Biochemist: A lone glutamate stands out in an otherwise uncharged site on this ThiS family protein from Enterococcus. The target sequence, possibly a single domain, is: MMDINYLGKKQSFKISNLGEAINNLKGTDEDFKKAFFDQQEELKWNTVFVVNENVVEKNQIFSKELSEDSEVIVLLQLSGG

Our starting nanobody, numbered sequentially rather than by an antibody scheme, is: QVQLAETGGGLVQPGGARTLSCAASESISDDFNTGWYRQAPGKPRELVAEIKRKGTTNYGDSLKGRFTISRDNAANTVNLQMNNLAPEDTALYYCNAIVITDIYFTYYWGQGTQVTVSS

Backbone model:
Amino acid sequence: MMDINYLGKKQSFKISNLGEAINNLKGTDEDFKKAFFDQQEELKWNTVFVVNENVVEKNQIFSKELSEDSEVIVLLQLSGG
Amino acid sequence: QVQLAETGGGLVQPGGARTLSCAASESISDDFNTGWYRQAPGKPRELVAEIKRKGTTNYGDSLKGRFTISRDNAANTVNLQMNNLAPEDTALYYCNAIVITDIYFTYYWGQGTQVTVSS
């Protein structure tokens, strides 16, 4: 079961593909959609996915397969200076 | 906002050793990641060593036996011990920190310290 942490809340999925879980949240959680998707309904360029302390490469996000009990954190990237 | 300042660079003879230190202006104990990168002229920046919040370390290829990263949370420093230096190690060495605050993933970089190994 995949746990996705975002905006201070957590949702659990029996989905193993990260892209499928992201699309599920996009369709069911308006706050998730507003935070991480642009006006073209594409993932914002500065969205970061961390899986078990590792950043998922941007070109691998929608194809990433995760093991059971994976922890995913969804963040927005900023440059601190 | 975190400011990072590298020290310890300079000219070193082949086979020599050097310790680089990175001082942070704020606590680094909860940083997602801290580490050292290097960039030689005309080459891309590459990972040297990193230490994650939980203490897991990672090293660039073939550097683990020669280079050691350590973190001193009380002093807010991340240190890189470099041994058996070779001309190939000549580069500008950068300190890096990654901080997660609320929903934000923020990178901080130092200005770099030059290490030059004489040929």

Structural biologist: That is the target's Glu53, beside a hydrophobic patch and a strand running into the C-terminal tail. Every structure and binding effect here is computed, not measured. Each variant is built on the parent, meaning the best design so far.

Biochemist: The binder's Lys54, in CDR2, rests against Glu53. What does K54P do?

Structural biologist: Predicted binding is much weaker, and no reliable pose emerges. Proline removes the positive charge and restricts the backbone, either of which might unsettle this loop.

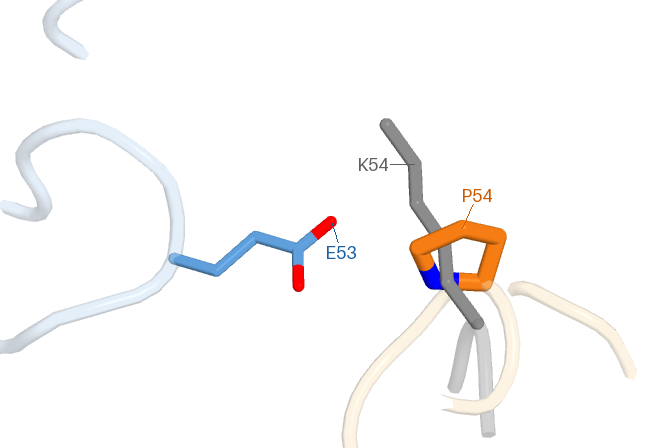
K54P beside the target's Glu53, with the old side chain gray, the new one orange and target residues blue. The close-ups each come from a single predicted structure, whose polar contacts are dashed; the discussion ignores those that don't recur across predictions.

Biochemist: In CDR3, Ile100 touches the target's Leu75, and Tyr108 its Gly80. How about I100W with Y108L?

Structural biologist: That is a large predicted loss, with no dependable placement of the binder. Tryptophan may be too bulky beside Leu75, but the substitutions can't be separated.

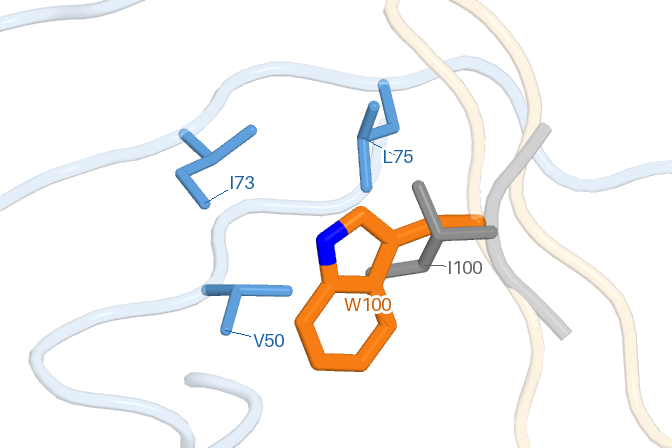
I100W with the target's Val50, Ile73 and Leu75.

Biochemist: The binder's Tyr104 lies on the target's Leu76 and Leu78. Tyr107 meets its Gln77 and makes backbone hydrogen bonds to Leu78 and Gly80. What of Y104V plus Y107S?

Structural biologist: The modelled interaction gets far weaker, and the pose is uncertain. Losing both rings probably strips away too much packing surface.

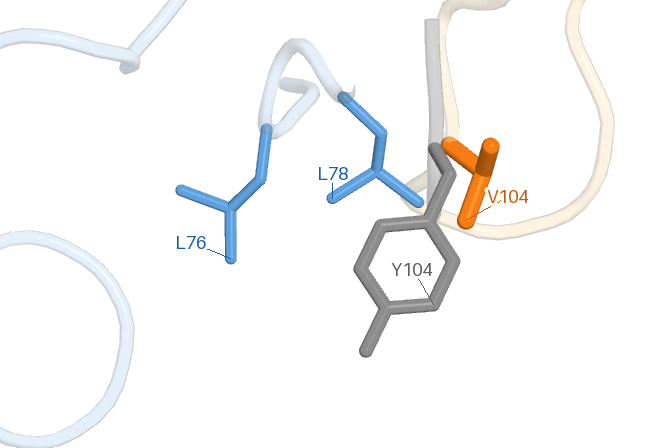
Y104V with the target's Leu76 and Leu78.

Biochemist: And Y107R alone, replacing that ring beside Gln77?

Structural biologist: Predicted binding is about the same. Arg107 keeps the backbone bond to Gly80 but loses the other contacts, and the binder's Thr106 stops packing against Leu78. The contacts don't explain why this costs so little.

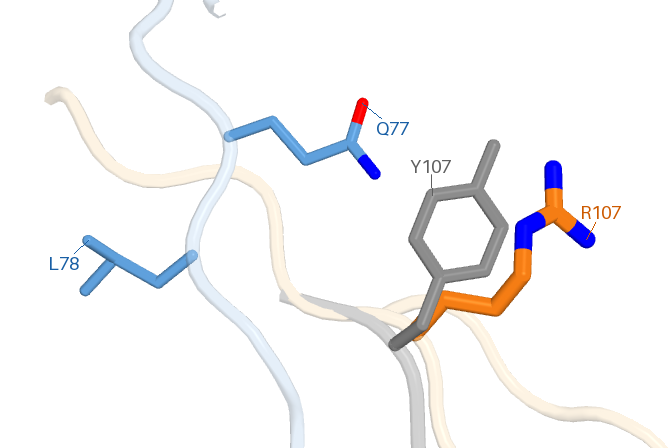
Y107R with the target's Gln77 and Leu78.

Biochemist: Now R53K and F105L. The binder's Arg53 has no lasting contact. Phe105 covers the target's Val48, Val50, Val55 and Leu75, and its backbone bonds to Leu76 and Leu78.

Structural biologist: This variant is predicted to bind more tightly and becomes the parent. Lys53 only grazes Glu53. Leu105 keeps the backbone bonds and sits against Leu75 and Gln77, away from the valines. Thr106's packing on Leu78 and Tyr107's backbone bonds go. Leucine may fit the strand more comfortably, though neither substitution can claim the gain alone.

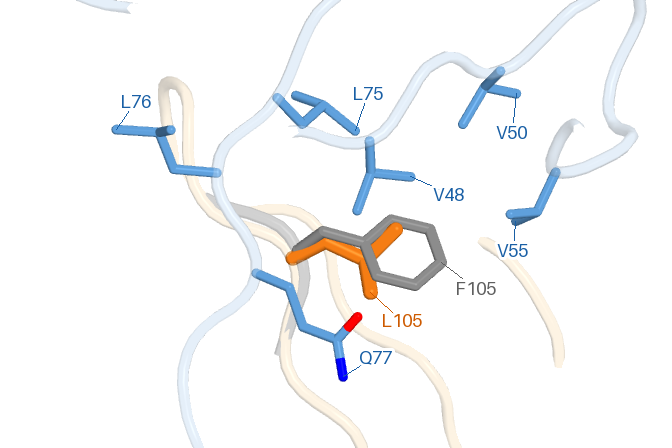
F105L with the target's Val48, Val50, Val55 and Leu75 to Gln77.

Biochemist: The binder's Lys54 now both touches Glu53 and hydrogen-bonds to it through the backbone. What about K54R?

Structural biologist: There is essentially no predicted change, so the parent stays. Arg54 makes the same contacts, while Tyr107 adds packing with the target's Gly80 and Gly81. Either long, positive side chain seems to serve.

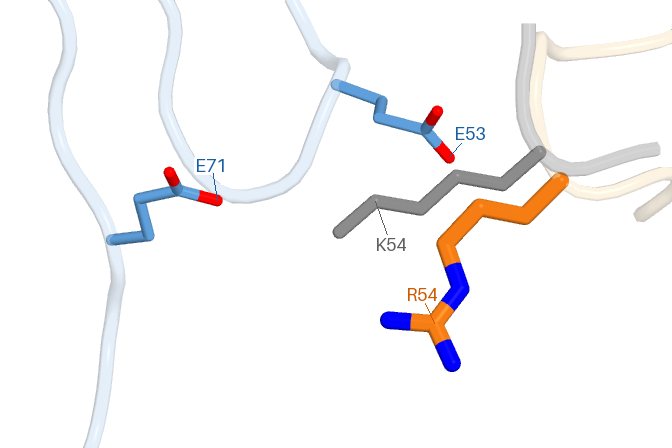
K54R with the target's Glu53 and Glu71.

Biochemist: What happens with L105H and Y107D, where the leucine meets the target's Leu75 and Gln77, and the tyrosine meets Gln77?

Structural biologist: Predicted binding falls far below the parent's, with no trustworthy pose. Histidine brings polarity to a greasy surface, and aspartate may be unwelcome near the target's terminal carboxylate. Either could be responsible.

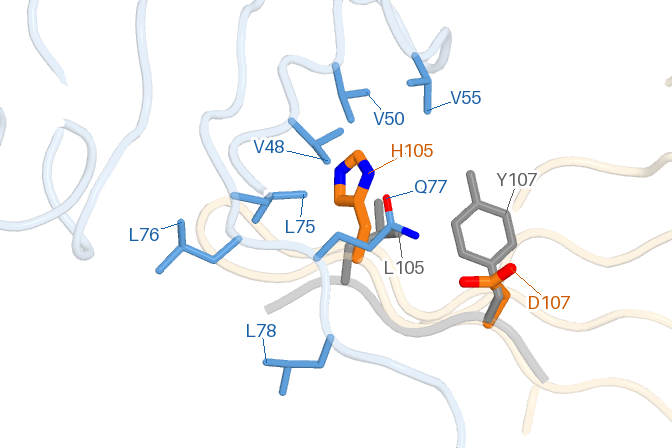
L105H and Y107D laid onto the parent's pose, with the target's Val48, Val50, Val55 and Leu75 to Leu78.

Biochemist: The binder's Lys52 lies against Glu53 and hydrogen-bonds to its backbone and to the target's Asn54. Ile103 touches the target's Leu7 and pairs backbones with Leu76. How do K52Y and I103F fare?

Structural biologist: The modelled interaction gets weaker. Tyr52 touches both of lysine's partners and still bonds to Asn54, but the bond to Glu53 is gone. Phe103 keeps isoleucine's contacts and adds the target's Gly8. I suspect the lost bond and charge, although the bulkier Phe103 may contribute.

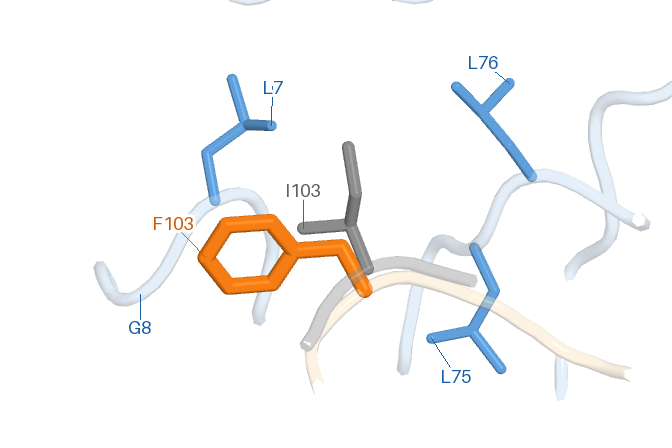
I103F with the target's Leu7, Gly8, Leu75 and Leu76.

Biochemist: Take K53Y with L105Q. The binder's Lys53 just brushes Glu53, while Leu105 lies against Leu75 and Gln77.

Structural biologist: The predicted loss is large, and the binder finds no convincing position. As with histidine, a polar residue at 105 plausibly suits the hydrophobic patch poorly, but both came with another substitution.

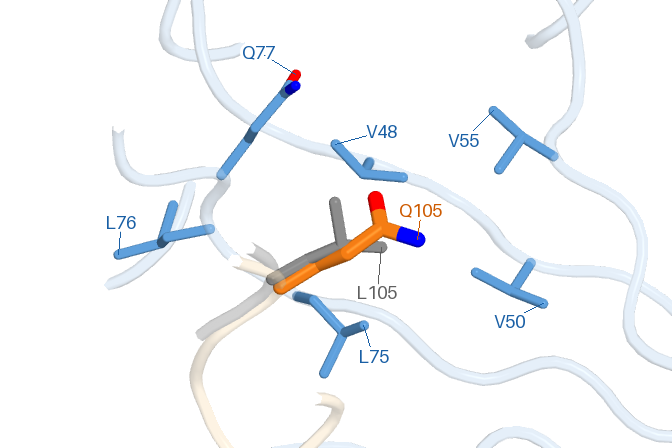
L105Q with the target's Val48, Val50, Val55 and Leu75 to Gln77.

Biochemist: And Y104F with Y107R? Those tyrosines rest on the target's Leu76 and Leu78, and on Gln77, respectively.

Structural biologist: The pair is predicted to bind more weakly. Phe104 still covers both leucines, while Arg107 trades Gln77 packing for a backbone bond to Gly80. Y107R was neutral earlier, so Tyr104's hydroxyl might matter, but the parent has changed and arginine could now cost more.

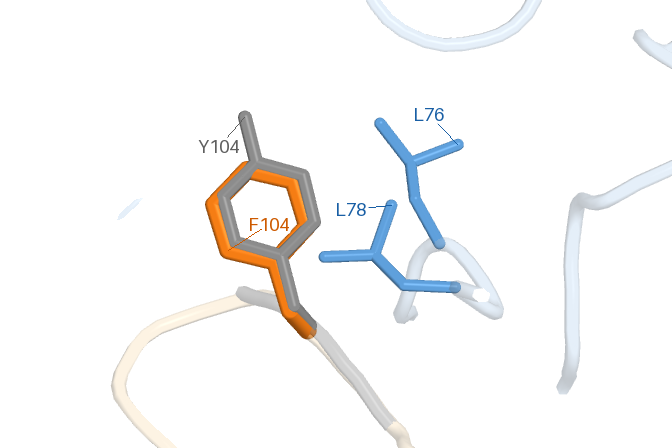
Y104F with the target's Leu76 and Leu78.

Biochemist: Phe32, in CDR1, contacts the target's Val50 and Glu53. What if F32L accompanies K54R, at the lysine that bonds to Glu53?

Structural biologist: Predicted binding is stronger, and both substitutions carry forward. Leu32 keeps the same partners. Arg54 adds salt bridges to the target's Glu53 and Glu71, and Tyr107 gains Gly80 and Gly81. Since K54R alone changed little on this parent, F32L appears to matter, by itself or by letting arginine settle closer.

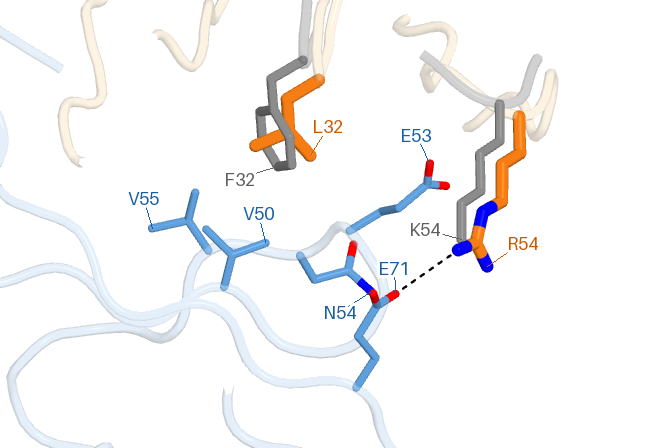
K54R and F32L with the target's Val50, Glu53, Asn54, Val55 and Glu71.

Biochemist: The binder's Tyr107 now spans Gln77, Gly80 and Gly81, with a backbone bond to the target's Ser79. What does Y107N give?

Structural biologist: It gives a predicted loss. Asn107 only skims Gln77, Leu78 and Gly80, though the binder's Tyr108 picks up both glycines. Asparagine is probably too short to cover the tail as tyrosine does.

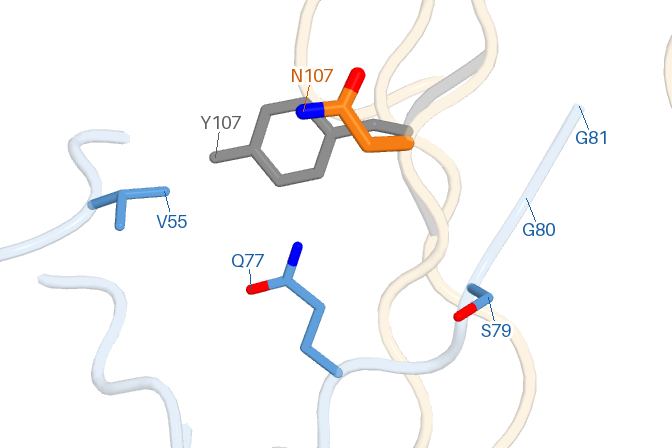
Y107N with the target's Val55, Gln77 and Ser79 to Gly81.

Biochemist: What about Y107F at that same tail contact, together with Y104G, where the ring covers the target's Leu76 and Leu78?

Structural biologist: This variant is predicted to bind far more weakly, and its pose is unresolved. Glycine removes the packing and may loosen the strand, making it the likelier cause, but Y107F isn't tested alone.

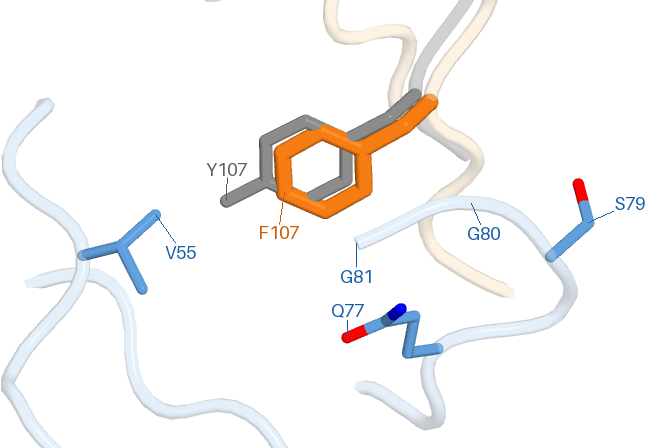
Y107F with the target's Val55, Gln77 and Ser79 to Gly81.

Biochemist: Asn33, in CDR1, makes no persistent contact with the target. What does N33S do?

Structural biologist: It brings a predicted gain, giving a new parent. Ser33 makes no lasting contact either, so the interface offers no explanation. An effect on loop shape is only a guess.

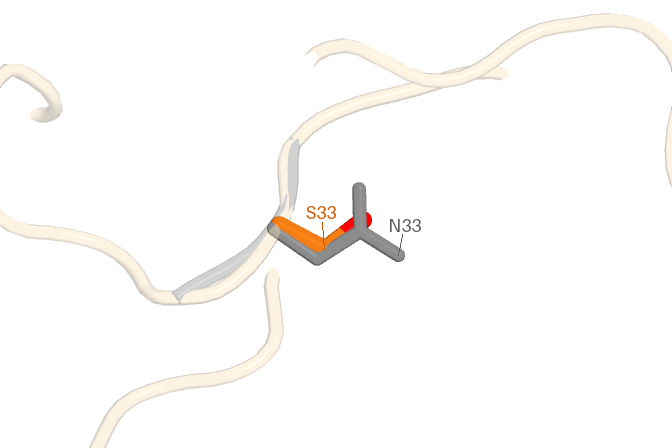
N33S, with no target residue near enough to draw.

Biochemist: Consider K52Y with T106V. The binder's Lys52 lies against Glu53 and bonds to its backbone, while Thr106 lightly touches Leu78.

Structural biologist: The modelled interaction gets much weaker. Tyr52 bonds to the target's Asn54 but leaves Glu53. Val106 merely brushes Leu78, Ser79 and Gly80, and Tyr107 loses Gly81. Both variants carrying K52Y lose the Glu53 bond, which suggests lysine matters, without clearing valine.

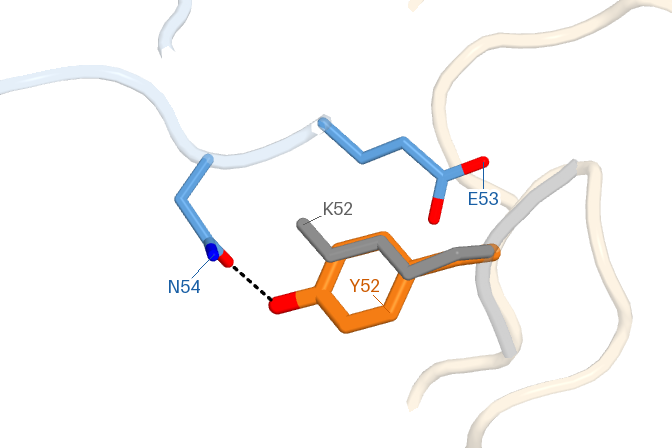
K52Y with the target's Glu53 and Asn54.

Biochemist: And L32S with L105I? The binder's Leu32 contacts Val50 and Glu53, and Leu105 contacts Leu75 and Gln77.

Structural biologist: Predicted binding is far weaker. Ser32 has no stable contact, whereas Ile105 keeps leucine's packing and backbone bonds and adds the target's Val48. Tyr108 gains Gly80, and Tyr107 loses Gly81. Uncovering Val50 seems the likelier cause, though isoleucine's branching could also hurt.

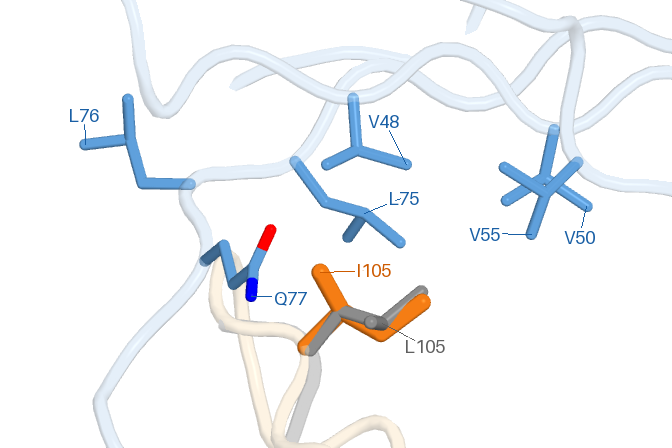
L105I with the target's Val48, Val50, Val55 and Leu75 to Gln77.

Biochemist: Which design comes out best overall?

Structural biologist: The one carrying F32L, N33S, R53K, K54R and F105L. It is predicted to bind far more tightly than the start, with a confidently modelled interface. Its sequence is: QVQLAETGGGLVQPGGARTLSCAASESISDDLSTGWYRQAPGKPRELVAEIKKRGTTNYGDSLKGRFTISRDNAANTVNLQMNNLAPEDTALYYCNAIVITDIYLTYYWGQGTQVTVSS

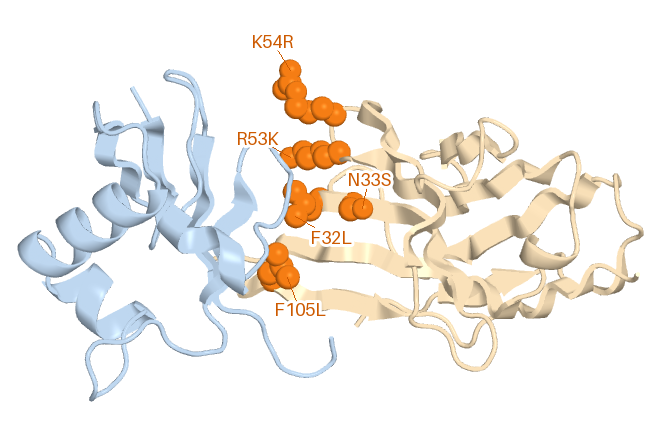
The final complex, with the target pale blue, the binder pale orange and side chains that differ from the start as orange spheres.

Biochemist: So what does this target want from a binder?

Structural biologist: The predictions favor a CDR3 that pairs backbones with the target's Leu76 and Leu78 through positions 103 and 105. Around that, they favor aliphatic side chains, with Ile100 on Leu75, Ile103 on Leu7, and Leu105 on Leu75 and Gln77. Tyr104 covers Leu76 and Leu78, and Tyr107 lies along the tail, where arginine was tolerated only in the starting design.

Near the target's Glu53, they favor the binder's Leu32 against Val50, lysine at 52, and a long positive residue at 54, although arginine's salt bridges don't persist in the final model. Serine is preferred at 33 for unclear reasons.

They disfavor proline at 54 and asparagine at 107. With less certainty, since these substitutions came in pairs, they also argue against polar residues at 32 or 105, small ones at 104, aspartate or serine at 107, and bulky rings at 52, 100 or 103.